The target was a DUF5666 domain-containing protein, with this sequence: MTSRLKFTASVLAGGLLALSTGIAAHAADTVRVRGKIESFHGSTLVVKTREGETAKITLKDGWKPSSLAKASVDAIKPGDFVGVTSIPTADGKNGAVEVLIFPAAMKGTGEGSYAWDLQPNSTMTNATVANAVKSVNGHSLTLTYKGGEKVISIADGTPIVTTAPATEADLKPGATVFVPSQKADDGTLSSSRVVAGKNGVEPPM

The starting binder was a nanobody, numbered sequentially along its chain rather than by an antibody scheme: QVQLQESGGGLVQAGGSLRLSCAASGSISGILAAGWYRQAPGKQREFVAISLPFGDLPAGSVKGRFTISRDNAKNTVYLQMNSLEPEDTAVYYCNVVHEDNRYWGQGTQVTVSA

The predicted pose of the binder on its target:
């Protein structure tokens, strides 16, 4: 009993360590922190998350703030590059949760369609607008990307945003932020970016 | 004007790891996008991992295995590649969007043997 238990523990520890070394080779866990700035001192940003937890994020040397500003859905034109988070609708279509209009220089950057974590069953699609059709109840976008095409409905009131310059004043306690972060094997968070909403815009990401 | 030079490619066995580096002339702080692309023989260039203002996007085929990062103090963009597979064999290119211009490196070969 004791020798078999000790042997089993050794095998489990060795097996778990081997699996842990595979996990340790994944220094790439991405964590998207969403919430309000609690404090910001030196390179340390503390965010109270939407879930009520506290996230402590180390900002890497050379980090940069950016801001999101409200945009009009009517500003979306054929040829624009957009990032759309969508969820399936009951009628088998796709409904936008949010739309980001990229600057022209970023056209094609990260083009494709990916599972997303903004909501359950959400998808992020970065694509060129092939067509935009206005209707009584909102807009419909036809998006083209390498590997596919997707039609997404945009109901009235859907957040539409674009990038804007940020300043240090945008990063004070109480500011709403989105901080795309990397999680190290020891659980510590770091980031080179802080995305703030400008003029009361909450980052919808 | 930004000039990019990749390094860190080479031959590695399946399951192994490599770290690619992309050294930039001048400062890369203020970049709209930085990223890694790859082109296998007979295929189109495809994105691998992109760092955007709102976060990082790995391609679906490399999600959980590859991580993009920056070190602005060293003017360098990195790609950490773990759990490499033979299908990852390609020339890897660094790309940067800075001040409305897109810049490419010369590429570095990654070869993953079975």

Every structure here was modelled, and every effect on binding came from a computed score rather than an experiment.

The site combined a hydrophobic patch, including target Leu100, Phe102 and Phe178, with a helical turn at Ala105 and Met106 and the loop after it. The binder's CDR2 laid Phe54 on the patch and Leu57 against target Tyr114 and Trp116, while Arg102 in CDR3 hydrogen-bonded to the loop. This design was the current lead as the rounds began.

Round one combined F54I, D56Q and L57S in CDR2, and was predicted to bind worse. The variant could not be placed reliably. It gave up a ring on the hydrophobic patch and a greasy side chain beside target Trp116, but the blame could not be divided among the swaps.

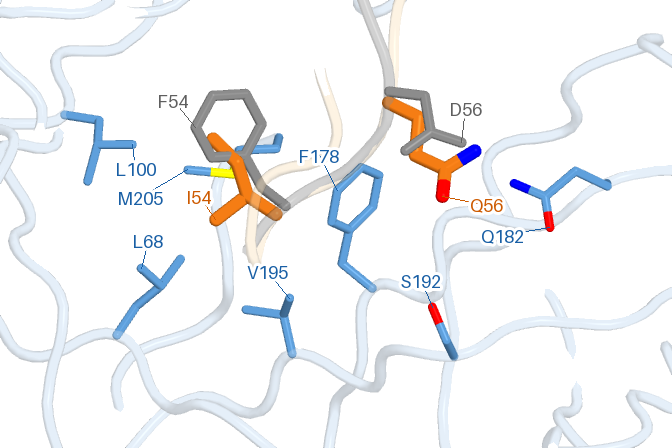
F54I and D56Q overlaid on the earlier pose near target Leu100, Phe178 and Gln182, with old side chains gray, new ones orange and target residues blue. Throughout, dashed lines are the polar contacts of just the one model drawn; the text goes by what most predictions agree on, which may be fewer bonds.

Round two tried D100T in CDR3, which was computed to be unfavorable. Binder Asp100 had only grazed target Ala105, so its contacts did not explain why the variant's pose became uncertain.

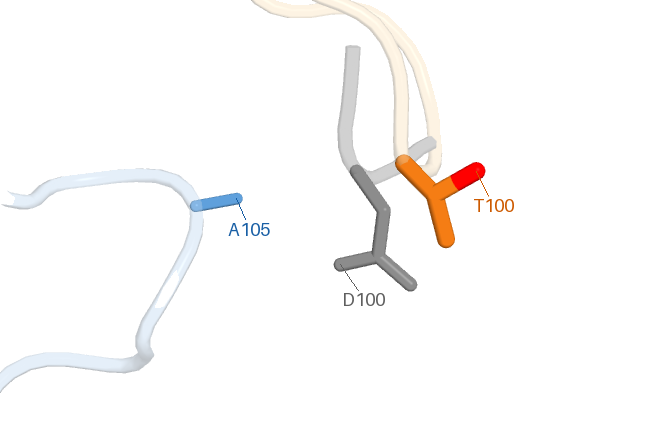
D100T overlaid on the earlier pose, beside target Ala105.

Next door, E99Y was inferior by the score. Binder Glu99 had no stable partner on the target, and the tyrosine variant gave no trustworthy pose, leaving the cause unclear.

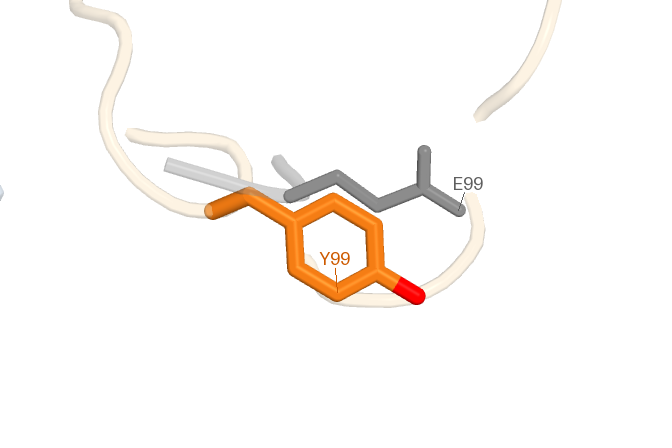
E99Y, with no target residue near enough to draw.

In round four, V97I left predicted binding essentially unchanged. The binder's valine had rested on target Ala105, and the larger isoleucine also reached Met106 and Thr109. The extra carbon fitted but earned nothing, so valine stayed.

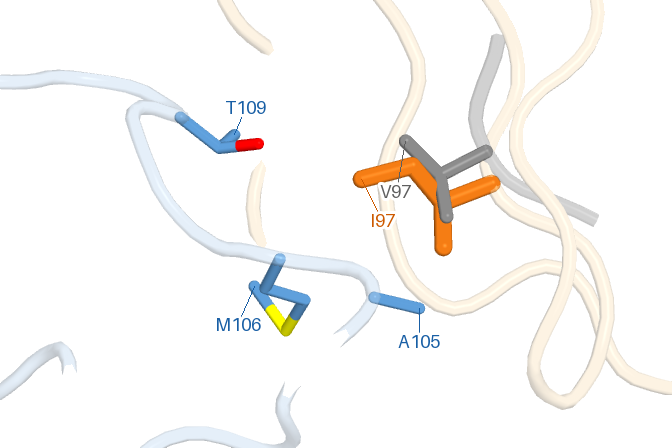
V97I with target Ala105, Met106 and Thr109.

Round five took F54I alone, and it was predicted to bind worse. Binder Phe54 had nestled among target Leu100, Phe102, Phe178 and Met205, whereas the isoleucine variant found no dependable placement. A short, branched side chain probably could not cover that surface as a flat ring did.

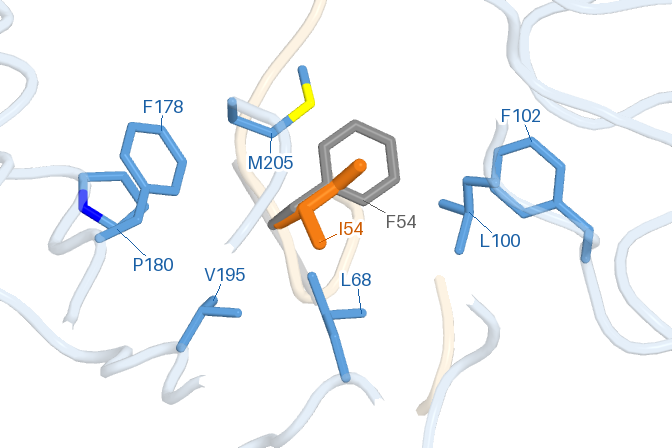
F54I among target Leu100, Phe102, Phe178 and Met205.

The score judged the next swap, D56Y, inferior. Binder Asp56 had merely brushed target Gln182, and the variant's pose was unreliable. Lost charge or added bulk might have mattered, but the contacts did not say.

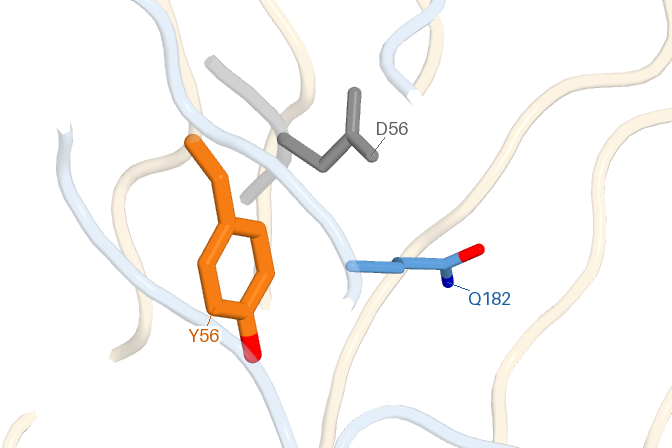
D56Y beside target Gln182.

Round seven rewrote part of CDR2 with G55P, D56S and L57I, a set computed to be unfavorable. No convincing complex emerged. Proline might have strained the turn near target Pro180, or isoleucine might have packed less well on Tyr114 and Trp116.

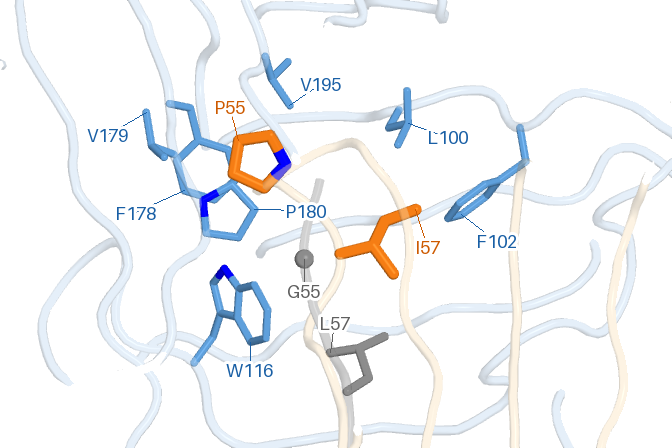
L57I and G55P overlaid on the earlier pose, near target Trp116, Phe178 and Pro180.

Round eight paired L32F in CDR1 with P53R, D56E and P58R in CDR2, and was predicted to bind far worse. Binder Leu32 and Pro53 had both leaned on target Met106, and the variant had no clear pose. New arginines near a site containing target Lys64 and Arg193 were plausible, though unproven, culprits.

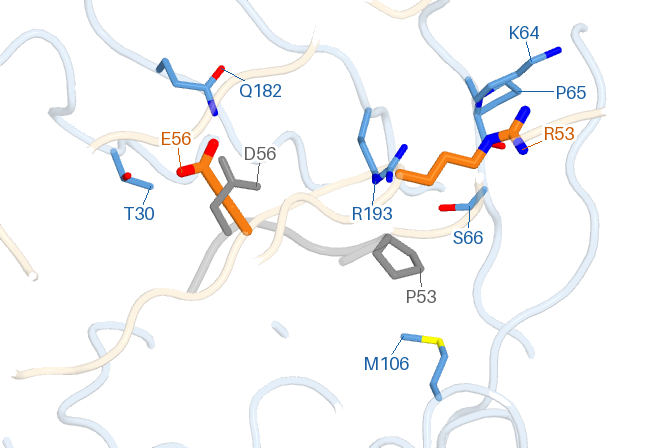
P53R and D56E overlaid on the earlier pose, near target Lys64, Met106 and Arg193.

Round nine made the CDR1 swap A33W, which was superior by the score and became the current lead. Alanine had hardly reached target Met106 and Thr109, while tryptophan packed against Phe102, Met106 and Thr163. The whole binder shifted, with its Leu32 moving from target Met106 to Lys64 and its Phe54 leaving Phe102. The gain could have come from the ring covering nonpolar surface, from the new pose, or both.

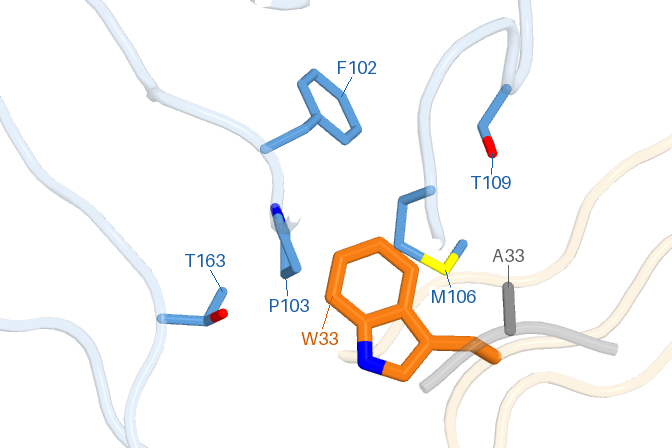
A33W with target Phe102, Met106 and Thr163.

In round ten, S29H, W33L, I50H and R102M together were predicted to bind far worse. The variant could not be positioned with confidence. It shrank the new tryptophan, put a polar ring where binder Ile50 had met target Thr109 and Gly110, and removed the side chain that hydrogen-bonded to Ala105 and Thr109. Any of these could have contributed.

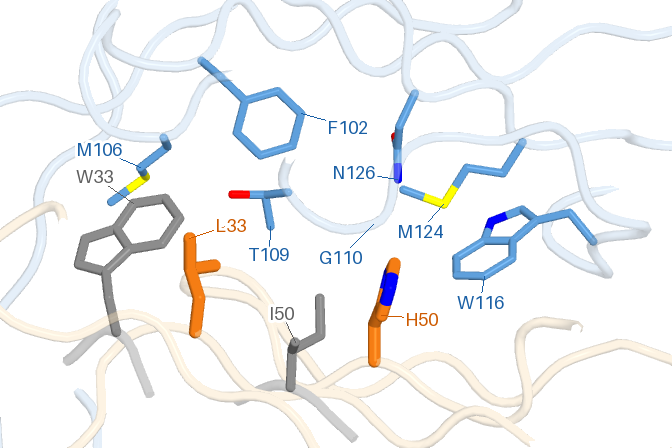
W33L and I50H near target Phe102, Met106, Thr109 and Gly110.

Round eleven brought P53F, L57F, P58Y and R102K, which were computed to be favorable and were all carried forward. The pose moved again. Where binder Pro53 had skimmed the surface, phenylalanine settled among target Ser66, Leu68, Leu100, Thr163 and Val195. Binder Phe57 extended the packing from target Tyr114 to Trp116 and Met124, while Tyr58 only grazed Tyr114. Binder Lys102 kept the hydrogen bond to target Thr109 and traded the backbone of Ala105 for that of Lys107. Broader hydrophobic burial was a likely explanation, though this round isolated no swap.

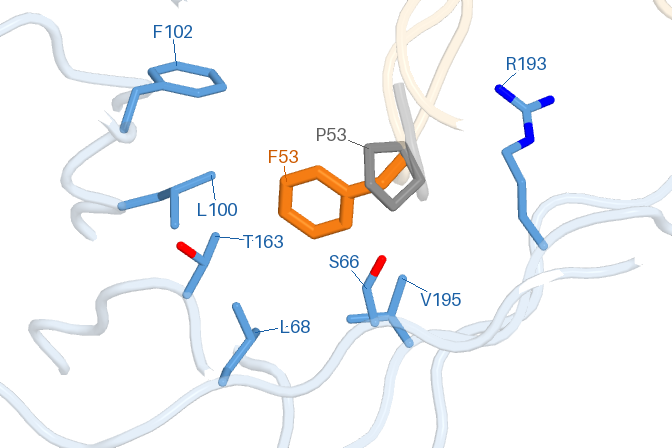
P53F with target Ser66, Leu68, Leu100, Thr163 and Val195.

Round twelve tried W33G, and the variant was predicted to bind better, becoming the current lead. Tryptophan had covered target Phe102, Pro103 and Met106, and glycine made no lasting contact. Binder Leu32 and Leu52 took over the packing on Met106, and a like-charge approach between binder Arg70 and target Arg193 dropped away. The tryptophan had helped earlier, but with CDR2 rebuilt, its room was perhaps better used by those leucines.

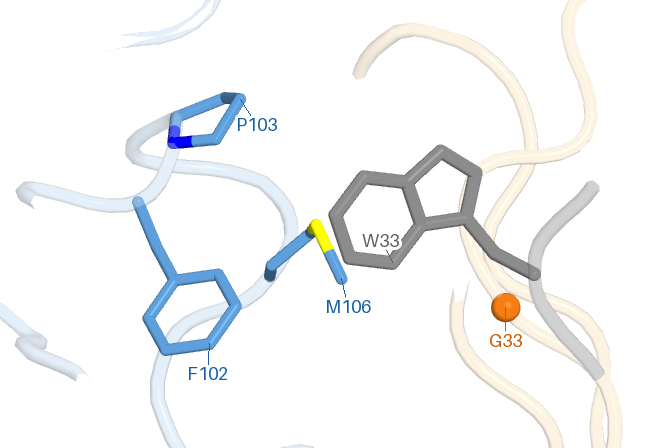
W33G with target Phe102, Pro103 and Met106.

Round thirteen returned to E99Y, which now made no real difference to the score. Glutamate had just touched target Ala105, and tyrosine packed on Pro103. Contacts elsewhere came and went, perhaps cancelling out, and the current lead stood.

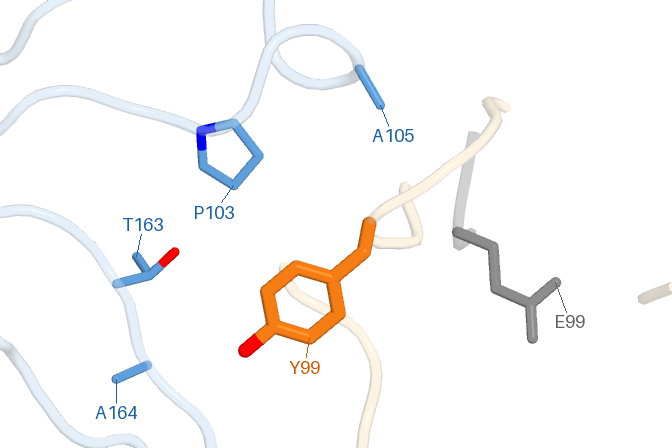
E99Y near target Pro103, Ala105, Thr163 and Ala164.

The CDR1 swap S29Y, in round fourteen, was computed to be neutral. Serine had no steady contact and tyrosine only brushed target Lys64, probably burying too little to matter. It was set aside.

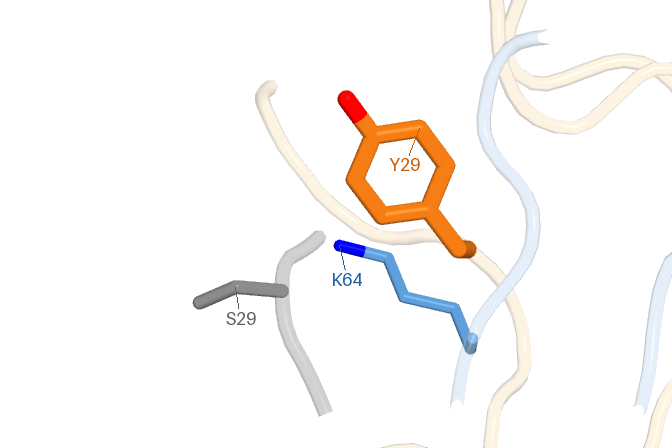
S29Y beside target Lys64, with the old binder overlaid on the new pose.

Round fifteen joined S29Y, H98T and E99Y, a combination that was superior by the score and became the current lead. Binder Tyr99 now lay on target Thr163 and Ala164 and hydrogen-bonded to the Ala164 backbone, using both its ring and its polar character. Framework Tyr37 gained a hydrogen bond to the backbone of target Gly110. Binder Tyr29 held no steady contact, and Thr98 scarcely touched target Ala105. Since each tyrosine alone had been neutral, threonine may have helped CDR3 position Tyr99, but H98T was never tried by itself.

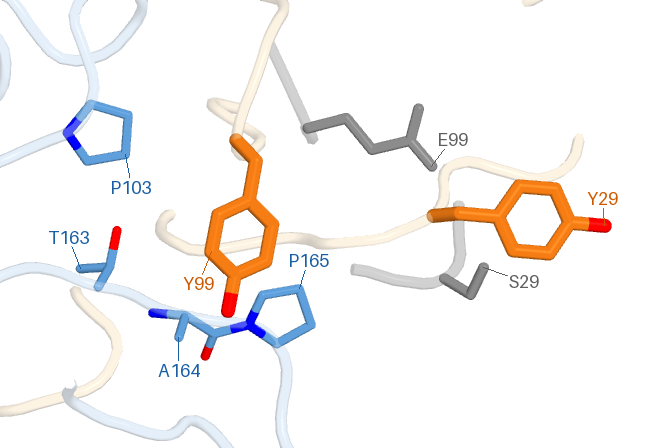
E99Y and S29Y with target Pro103, Thr163, Ala164 and Pro165, the old binder overlaid on the new pose.

In round sixteen, F53L was predicted to bind far worse. The binder's phenylalanine had spanned target Ser66, Leu100, Phe102, Thr163 and Val195, and leucine kept only Val195. Being hydrophobic was apparently not enough, and the position seemed to need the ring's breadth.

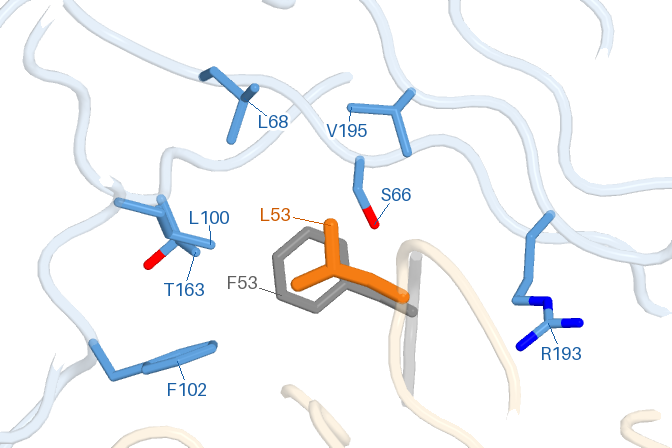
F53L among target Ser66, Leu100, Phe102, Thr163 and Val195.

Round seventeen tested I50T in CDR2, and the score stayed about level. Isoleucine had packed on target Thr109, while threonine barely reached Thr109 and Gly110. That contact appeared to contribute little, and the current lead was unchanged.

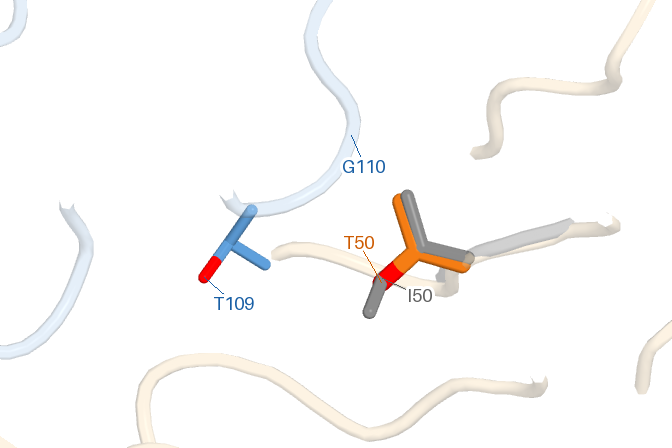
I50T beside target Thr109 and Gly110.

The best design overall came from round fifteen. It had a confidently modelled interface and was predicted to bind far better than the start, carrying S29Y, A33G, P53F, L57F, P58Y, H98T, E99Y and R102K.

Its sequence was: QVQLQESGGGLVQAGGSLRLSCAASGSIYGILGAGWYRQAPGKQREFVAISLFFGDFYAGSVKGRFTISRDNAKNTVYLQMNSLEPEDTAVYYCNVVTYDNKYWGQGTQVTVSA

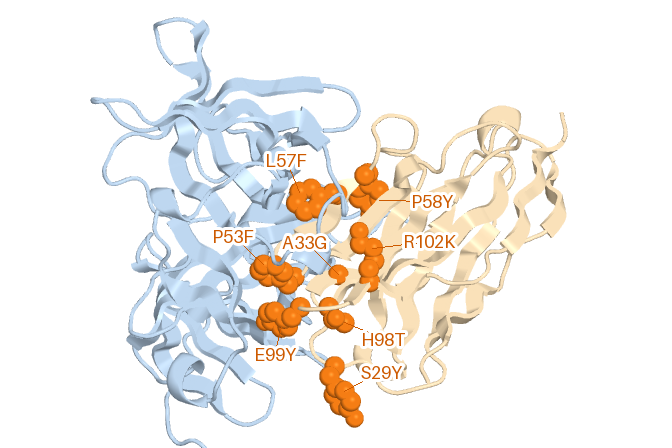
The final complex, with the target pale blue, the binder pale orange and side chains that differ from the start as orange spheres.

Above all, the predictions favored an aromatic CDR2 spread over the target's hydrophobic face. Binder Phe53 covered target Leu100, Phe102 and Val195, while Phe54 reached Leu100, Phe102, Trp116 and Phe178. Phe57 added packing on Tyr114, Trp116 and Met124, though it was never tested alone. With those rings in place, glycine was preferred over tryptophan at binder position 33, leaving Leu32 and Leu52 on target Met106.

Around that core, the favored design used polar partners. Binder Asp56 formed a salt bridge with target Arg193, Lys102 donated hydrogen bonds to the Lys107 backbone and Thr109, and Tyr99, alongside Thr98, met Ala164. Binder positions 29, 50 and 97 tolerated the single swaps tried. The predictions argued against aliphatic replacements for the rings at 53 and 54 and, in the starting design, against tyrosine at 56 or threonine at 100. They also warned against assuming that a swap's value would hold once its neighbors had changed.